# Fitting a minibinder to a bacteriophage protein

The binder covers a mostly helical surface on its target, a bacteriophage protein from Pseudomonadota. Phenylalanine, methionine and leucine side chains form a hydrophobic patch there, bordered by polar and charged residues. All structures and binding outcomes described here are computed, not measured.

Target sequence: MAELVRSKTISLVKPIAHDASKTTYEVVELSEPTLLQVQQFYDEQTKSGSLSGMGLLIALVSGVPREAIKKMAFTDYKACEVYMMRFLAYSPTGDDGAK

Starting 94-residue minibinder: SDPEFERLAREAERLLAQLPPDSEAYKRLKRVLEGLVQDYEDHVREYRALIRRLRAEGREAELAEAEDEYHLHRKFYRMLARNVIRELRKAIAQ

Here is the predicted structure of the unmutated complex.
């Protein structure tokens, strides 16, 4: 893929609230993660599982607090996940059948 | 199903058996691995149902996109399994 979408705005079907800041988010702005954010994803994945890791990654790239991300409708979460996977699943070895 | 993911999951299970069962690494990585396999099975089921529905309804563009997403998910789960294997090997070496 010579051209990747470097940022994407996901409009939430169900807005999410962050009670502590009294903020309601109607969109989640996603972007290509940094190396550090990818490392944080993999560390969280082996600590608490892949759902926890992806929720953390979405929070990190969007600036939306993790507590609010946990309230996403699952279909909104899936839209975010698909976008983020394009970066995480990239492999220079092709089919990903490599050891 | 993805035979490569299943091979990686079996390898992770073999490595997990090498850790002391009362260790923190064993308990944590067992839980993570079990969740990963369950997530994989759920995703396979979901995408197969979606693809079957889109094909039956003749929604060609959406079908092509769903098939691409299914392929991305397969790659993603292989990467997660390899990450679990890496952590298992690190824990075994300690």
């Amino acid at each position: 893929m010579a051209e990747l979408v470097r940022s994407k705005t996901i409009s939430l079907v169900k807005p999410i609230a962050h009670d502590a800041s009294k903020t309601t988010y109607e969109v989640v702005e996603l972007s290509e993660p940094t190396l550090l954010q990818v490392q944080q994803f993999y560390d969280e994945q082996t600590k608490s599982g892949s759902l926890s890791g992806m929720g953390l990654l979405i929070a990190l790239v969007s600036g939306v607090p993790r507590e609010a991300i946990k309230k996403m409708a699952f279909t909104d979460y899936k839209a975010c996940e698909v976008y983020m996977m394009r970066f995480l699943a990239y492999s220079p070895t092709g089919d990903d059948g490599a050891k | 199903s993805d035979p490569e993911f299943e091979r990686l999951a079996r390898e992770a299970e073999r490595l997990l058996a090498q850790l002391p069962p009362d260790s923190e690494a064993y308990k944590r990585l067992k839980r993570v691995l079990e969740g990963l396999v369950q997530d994989y099975e759920d995703h396979v089921r979901e995408y197969r149902a979606l693809i079957r529905r889109l094909r039956a309804e003749g929604r060609e563009a959406e079908l092509a996109e769903a098939e691409d997403e299914y392929h991305l998910h397969r790659k993603f789960y292989r990467m997660l399994a390899r990450n679990v294997i890496r952590e298992l090997r690190k824990a075994i070496a300690q």

Binder helix 3 sets F76 against target F41, M54, M85 and L88, while its L80 and N83 hydrogen-bond to target Q45. Binder helix 2 reaches target T46, K47, S50 and K78. Each candidate is built from, and compared with, the current lead, initially this starting design.

## The hydrophobic patch and its flanks

What happens with H73W and V84H in helix 3?

Prediction: The candidate ranks far lower. Tryptophan still touches target M85 but loses histidine's hydrogen bond to target E81, and binder H84 finds no steady partner. Hydrogen bonds from binder R28 and N83 also disappear, suggesting that the added bulk disturbs the fit.

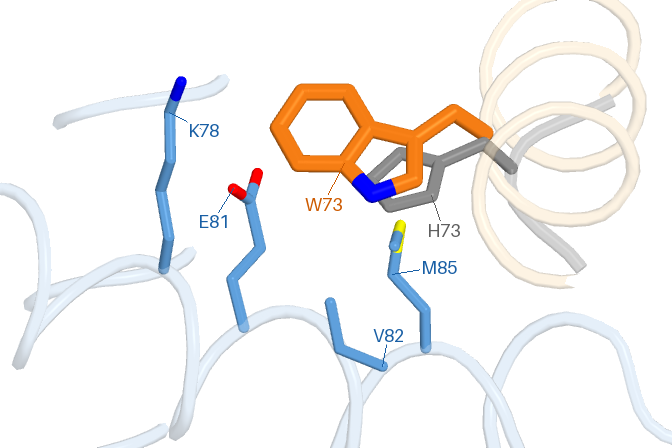
H73W near target K78, E81, V82 and M85, with the old side chain gray, the new one orange and target residues blue. The close-ups each come from a single predicted structure, whose polar contacts are dashed; a bond that most other predictions lack is treated as absent in the text.

How do V32L in helix 2 and K75E in helix 3 fare?

Prediction: They are predicted to impair binding severely. Position 32 stays against target T46, and position 75 still grazes target A89. However, binder R28, F76 and N83 each lose packing, perhaps because the helices shift.

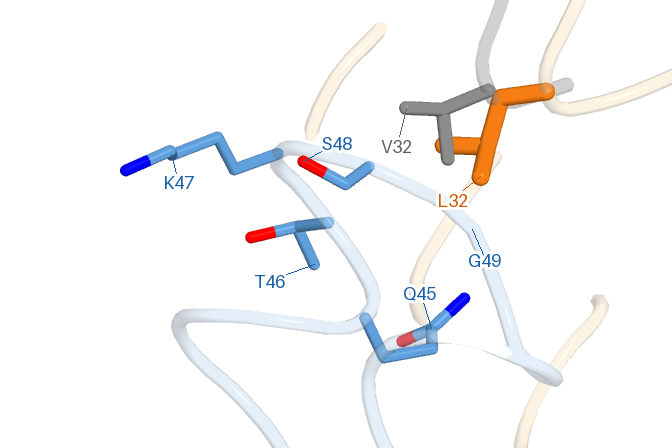
V32L beside target Q45 through G49.

What do E69W and N83Q do to helix 3?

Prediction: The pair is predicted to destabilize the complex greatly. In the current lead, binder E69 rests on target V82, and binder N83 hydrogen-bonds to target Q45 and the Y42 backbone. Glutamine may be too long for those bonds, but the candidate cannot be placed reliably.

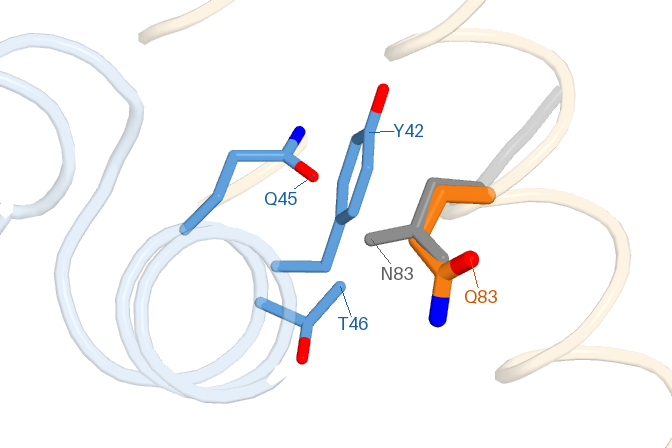
N83Q, overlaid on the earlier design's pose, near target Y42, Q45 and T46.

What if V32S accompanies F76L?

Prediction: This ranks far lower, with no dependable binding arrangement. Serine offers target T46 less nonpolar surface than valine does, and leucine may fill the hydrophobic patch less fully than an aromatic ring.

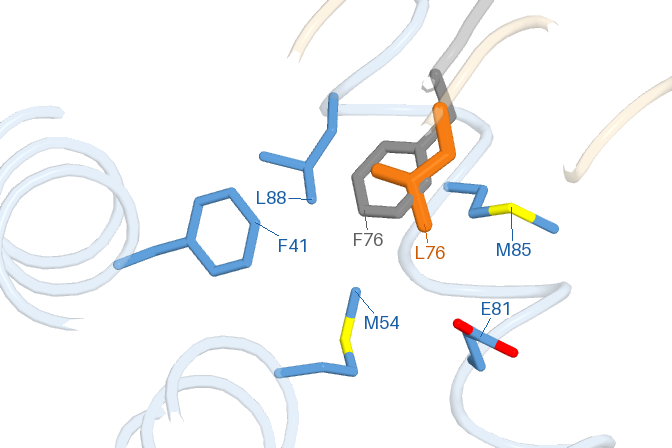
F76L among target F41, M54, E81, M85 and L88.

And V32Q with N83T?

Prediction: Together they are predicted to be very harmful. The binder's placement becomes uncertain. Glutamine puts a polar group where valine meets target T46, and threonine lacks the amide with which asparagine can bridge target Y42 and Q45. Either could matter.

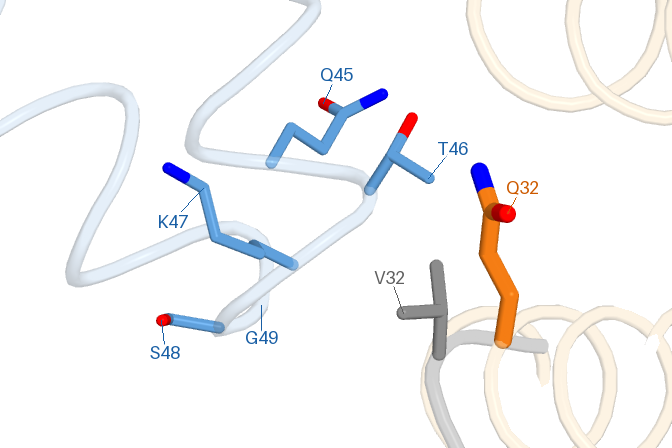
V32Q alongside target Q45 through G49.

What follows from L72N and F76I in helix 3?

Prediction: The candidate ranks far below the current lead, and its contacts cannot be trusted. It gives up both the leucine lying against target R86 and the ring covering the patch, a plausible loss of hydrophobic burial.

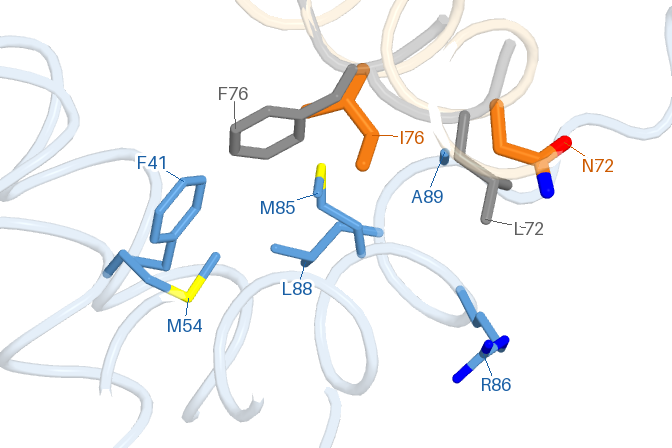
F76I and L72N, overlaid on the earlier design's pose, with target F41, M54, M85, R86 and L88.

## The rim at target T46 and R86

How does the design respond to E4Q in helix 1 and R28H in helix 2?

Prediction: It ranks lower. Like arginine, histidine bonds to the target T46 backbone and touches target K47, while binder Q4 adds a hydrogen bond to the target K99 backbone. These contacts do not explain the decline.

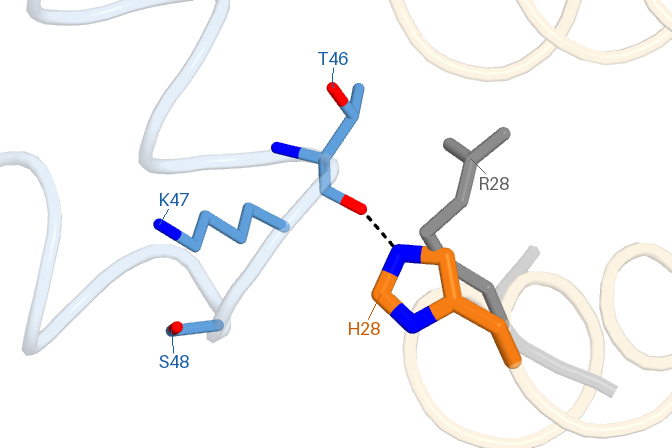
R28H near target T46, K47 and S48.

What about L72Y with N83Q?

Prediction: They are predicted to impair binding sharply, and no convincing arrangement emerges. Both enlarge interface side chains, which might cause crowding at target R86 or misalign the bonds to target Y42 and Q45.

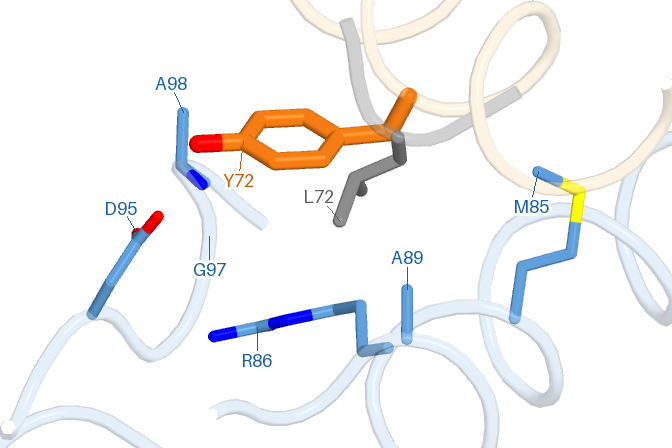
L72Y near target M85, R86, A89 and D95.

What comes of L72I and E87A in helix 3?

Prediction: They are predicted to improve binding, and both enter the current lead. Isoleucine keeps target R86 and also reaches target M85. Alanine retains glutamate's contact with target T46 without bringing a charge. Either might outweigh the lost hydrogen bond between binder H73 and target E81.

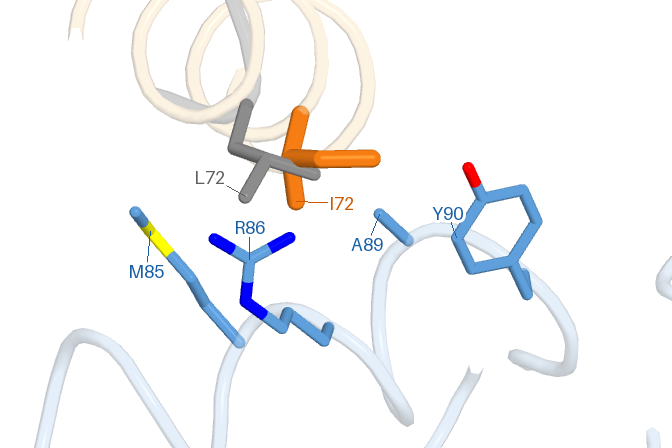
L72I beside target M85, R86, A89 and Y90.

## The surface around target S50 and M85

What do two tyrosines, H43Y in helix 2 and F76Y in helix 3, bring?

Prediction: The pair is predicted to be harmless, but offers no clear gain and is not kept. Binder Y76 holds the patch and touches target M54, which phenylalanine misses in the current lead. Position 43 loses its hydrogen bond to target K78, while binder E69 trades target V82 for a salt bridge with target R86.

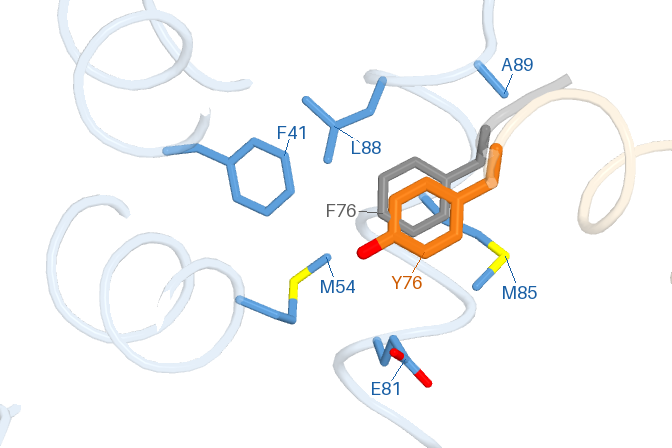
F76Y among target F41, M54, M85 and L88.

How do L36D in helix 2 and H73M in helix 3 compare?

Prediction: They are predicted to stabilize the complex, and both are carried forward. Where leucine only brushes target Q45, aspartate hydrogen-bonds to it and to the side chain and backbone of target S50. Methionine maintains contact with target M85. Elsewhere, binder H43 bonds to target E81, binder E46 forms a salt bridge with target K78, and binder L80 reaches target S50 as binder D39 loses its bond there. Neither substitution can take sole credit.

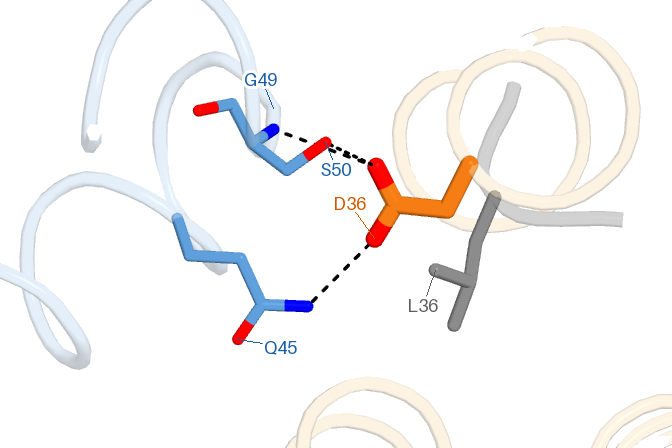
L36D near target Q45, G49 and S50.

What if D36L restores leucine, alongside Y77F in helix 3?

Prediction: The ranking is essentially unchanged, and the current lead stays. Aspartate's hydrogen bonds vanish, as do tyrosine's faint contacts with target S50 and E81. Those bonds may therefore be dispensable, unless Y77F compensates.

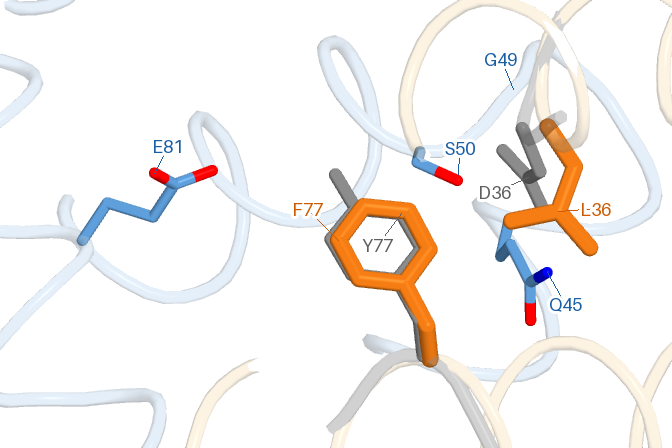
D36L and Y77F with target Q45, G49, S50 and E81.

Where do Y47F in helix 2 and I72G in helix 3 leave the design?

Prediction: It ranks lower. Glycine gives up isoleucine's packing against target M85 and R86, and generally weakens helices. Phenylalanine also loses tyrosine's light contacts with target V82 and M85, so the cost may be shared.

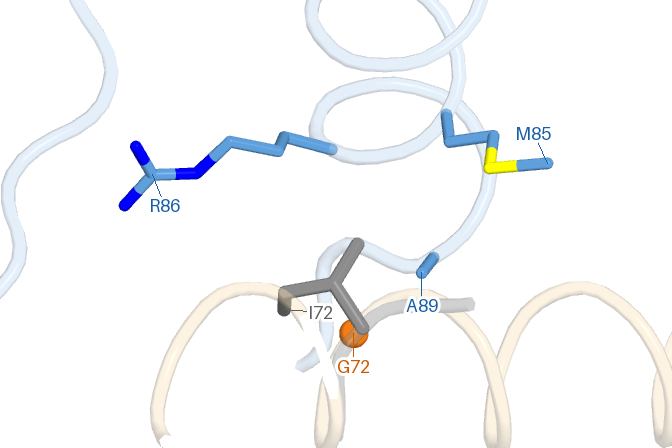
I72G beside target M85, R86 and A89.

## The polar stretch around target Q45

What is the effect of V32W and N83W?

Prediction: They are predicted to be highly harmful. Binder W32 lies against target Q45 and T46, and binder W83 against target Y42, but asparagine's hydrogen bonds are gone. Binder D36 and L80 also lose their bonds to target Q45, suggesting that large rings disrupt this polar network.

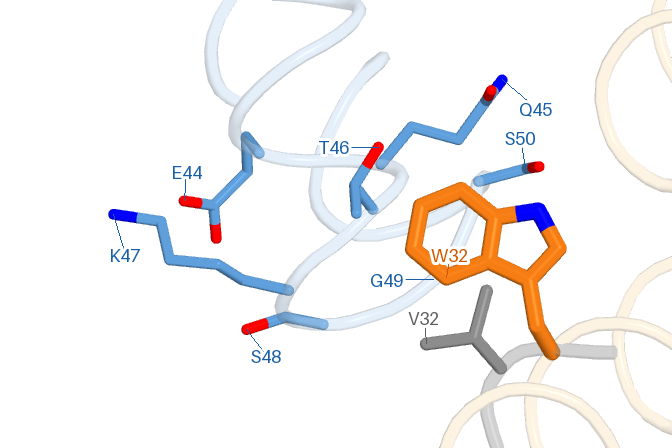
V32W alongside target E44 through S50.

What happens when D36L is paired with A87E?

Prediction: The pair is predicted to impair binding. Aspartate's bonds disappear again, although binder D39 regains its bond to target S50 and position 87 still touches target T46. Since D36L is tolerated alongside Y77F, the returning glutamate is the likelier cause.

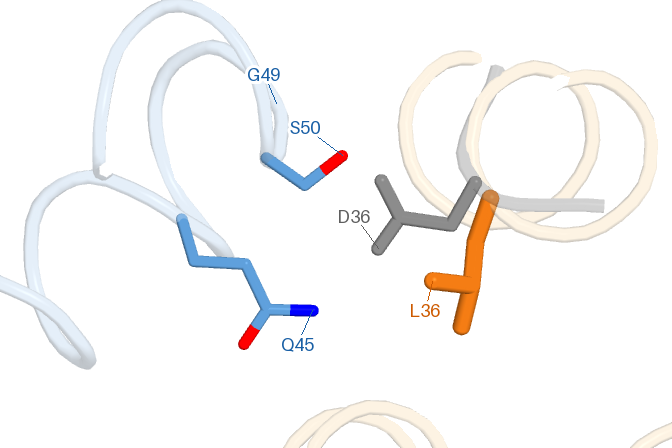
D36L near target Q45, G49 and S50.

How about D36E with N83T?

Prediction: This candidate ranks lower. Glutamate keeps a hydrogen bond to target Q45 but none to target S50. Threonine merely rests against target Q45, losing the bonds to it and to target Y42. Side-chain geometry seems to matter here as well as polarity.

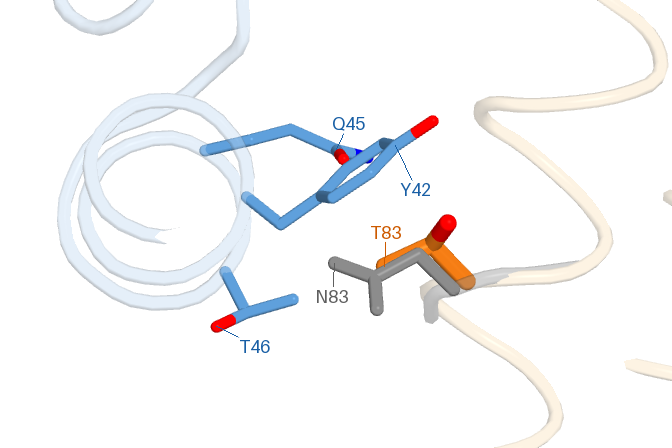
N83T beside target Y42, Q45 and T46.

What do R28K and D39H do to helix 2?

Prediction: The candidate ranks about level with the current lead and is not adopted. Lysine stays against target K47 but drops the bond to the target T46 backbone. Histidine exchanges aspartate's slight touch on target S50 for packing against target L51, possibly offsetting that loss.

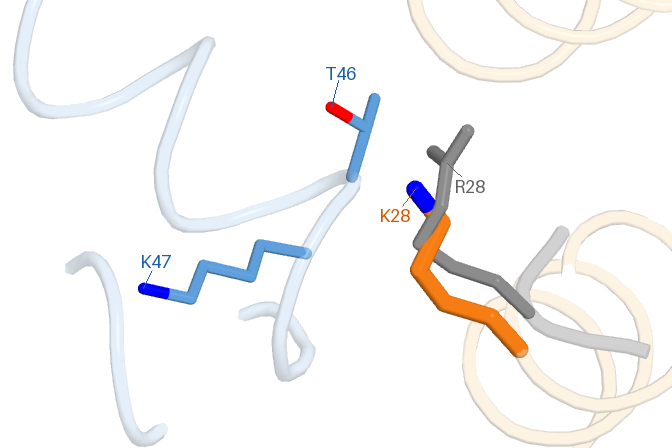
R28K near target T46 and K47.

## The whole interface

The best design carries L36D, L72I, H73M and E87A. It ranks far higher than the start, and its interface is predicted with confidence.

Final sequence: SDPEFERLAREAERLLAQLPPDSEAYKRLKRVLEGDVQDYEDHVREYRALIRRLRAEGREAELAEAEDEYHIMRKFYRMLARNVIRALRKAIAQ

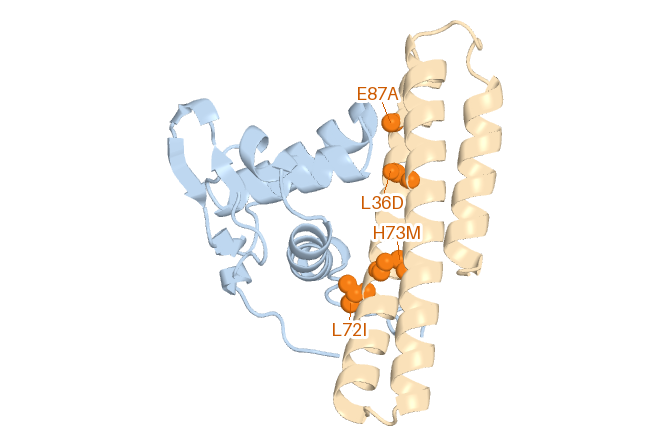
The final complex, with the target pale blue, the binder pale orange and side chains that differ from the start as orange spheres.

The predictions favor an aromatic ring, phenylalanine or tyrosine, at binder position 76 over target F41, M54, M85 and L88. Around it they favor medium-sized hydrophobic side chains, with binder I72 and M73 against target M85 and binder L80 against target F41.

Along the polar stretch, they favor asparagine at binder position 83, bonded to target Y42 and Q45, and compact binder V32 and A87 against target T46. Binder D36 suits target Q45 and S50, though it appears replaceable. At the rim, binder E46, D68 and K75 form modelled salt bridges with target K78, R86 and D95, respectively.

Because every substitution comes with a partner, the warnings are inferences. The predictions argue against losing the binder's ring at 76, replacing its N83 or V32, or introducing tryptophan at 73, glutamate at 87, or glycine, asparagine or tyrosine at 72.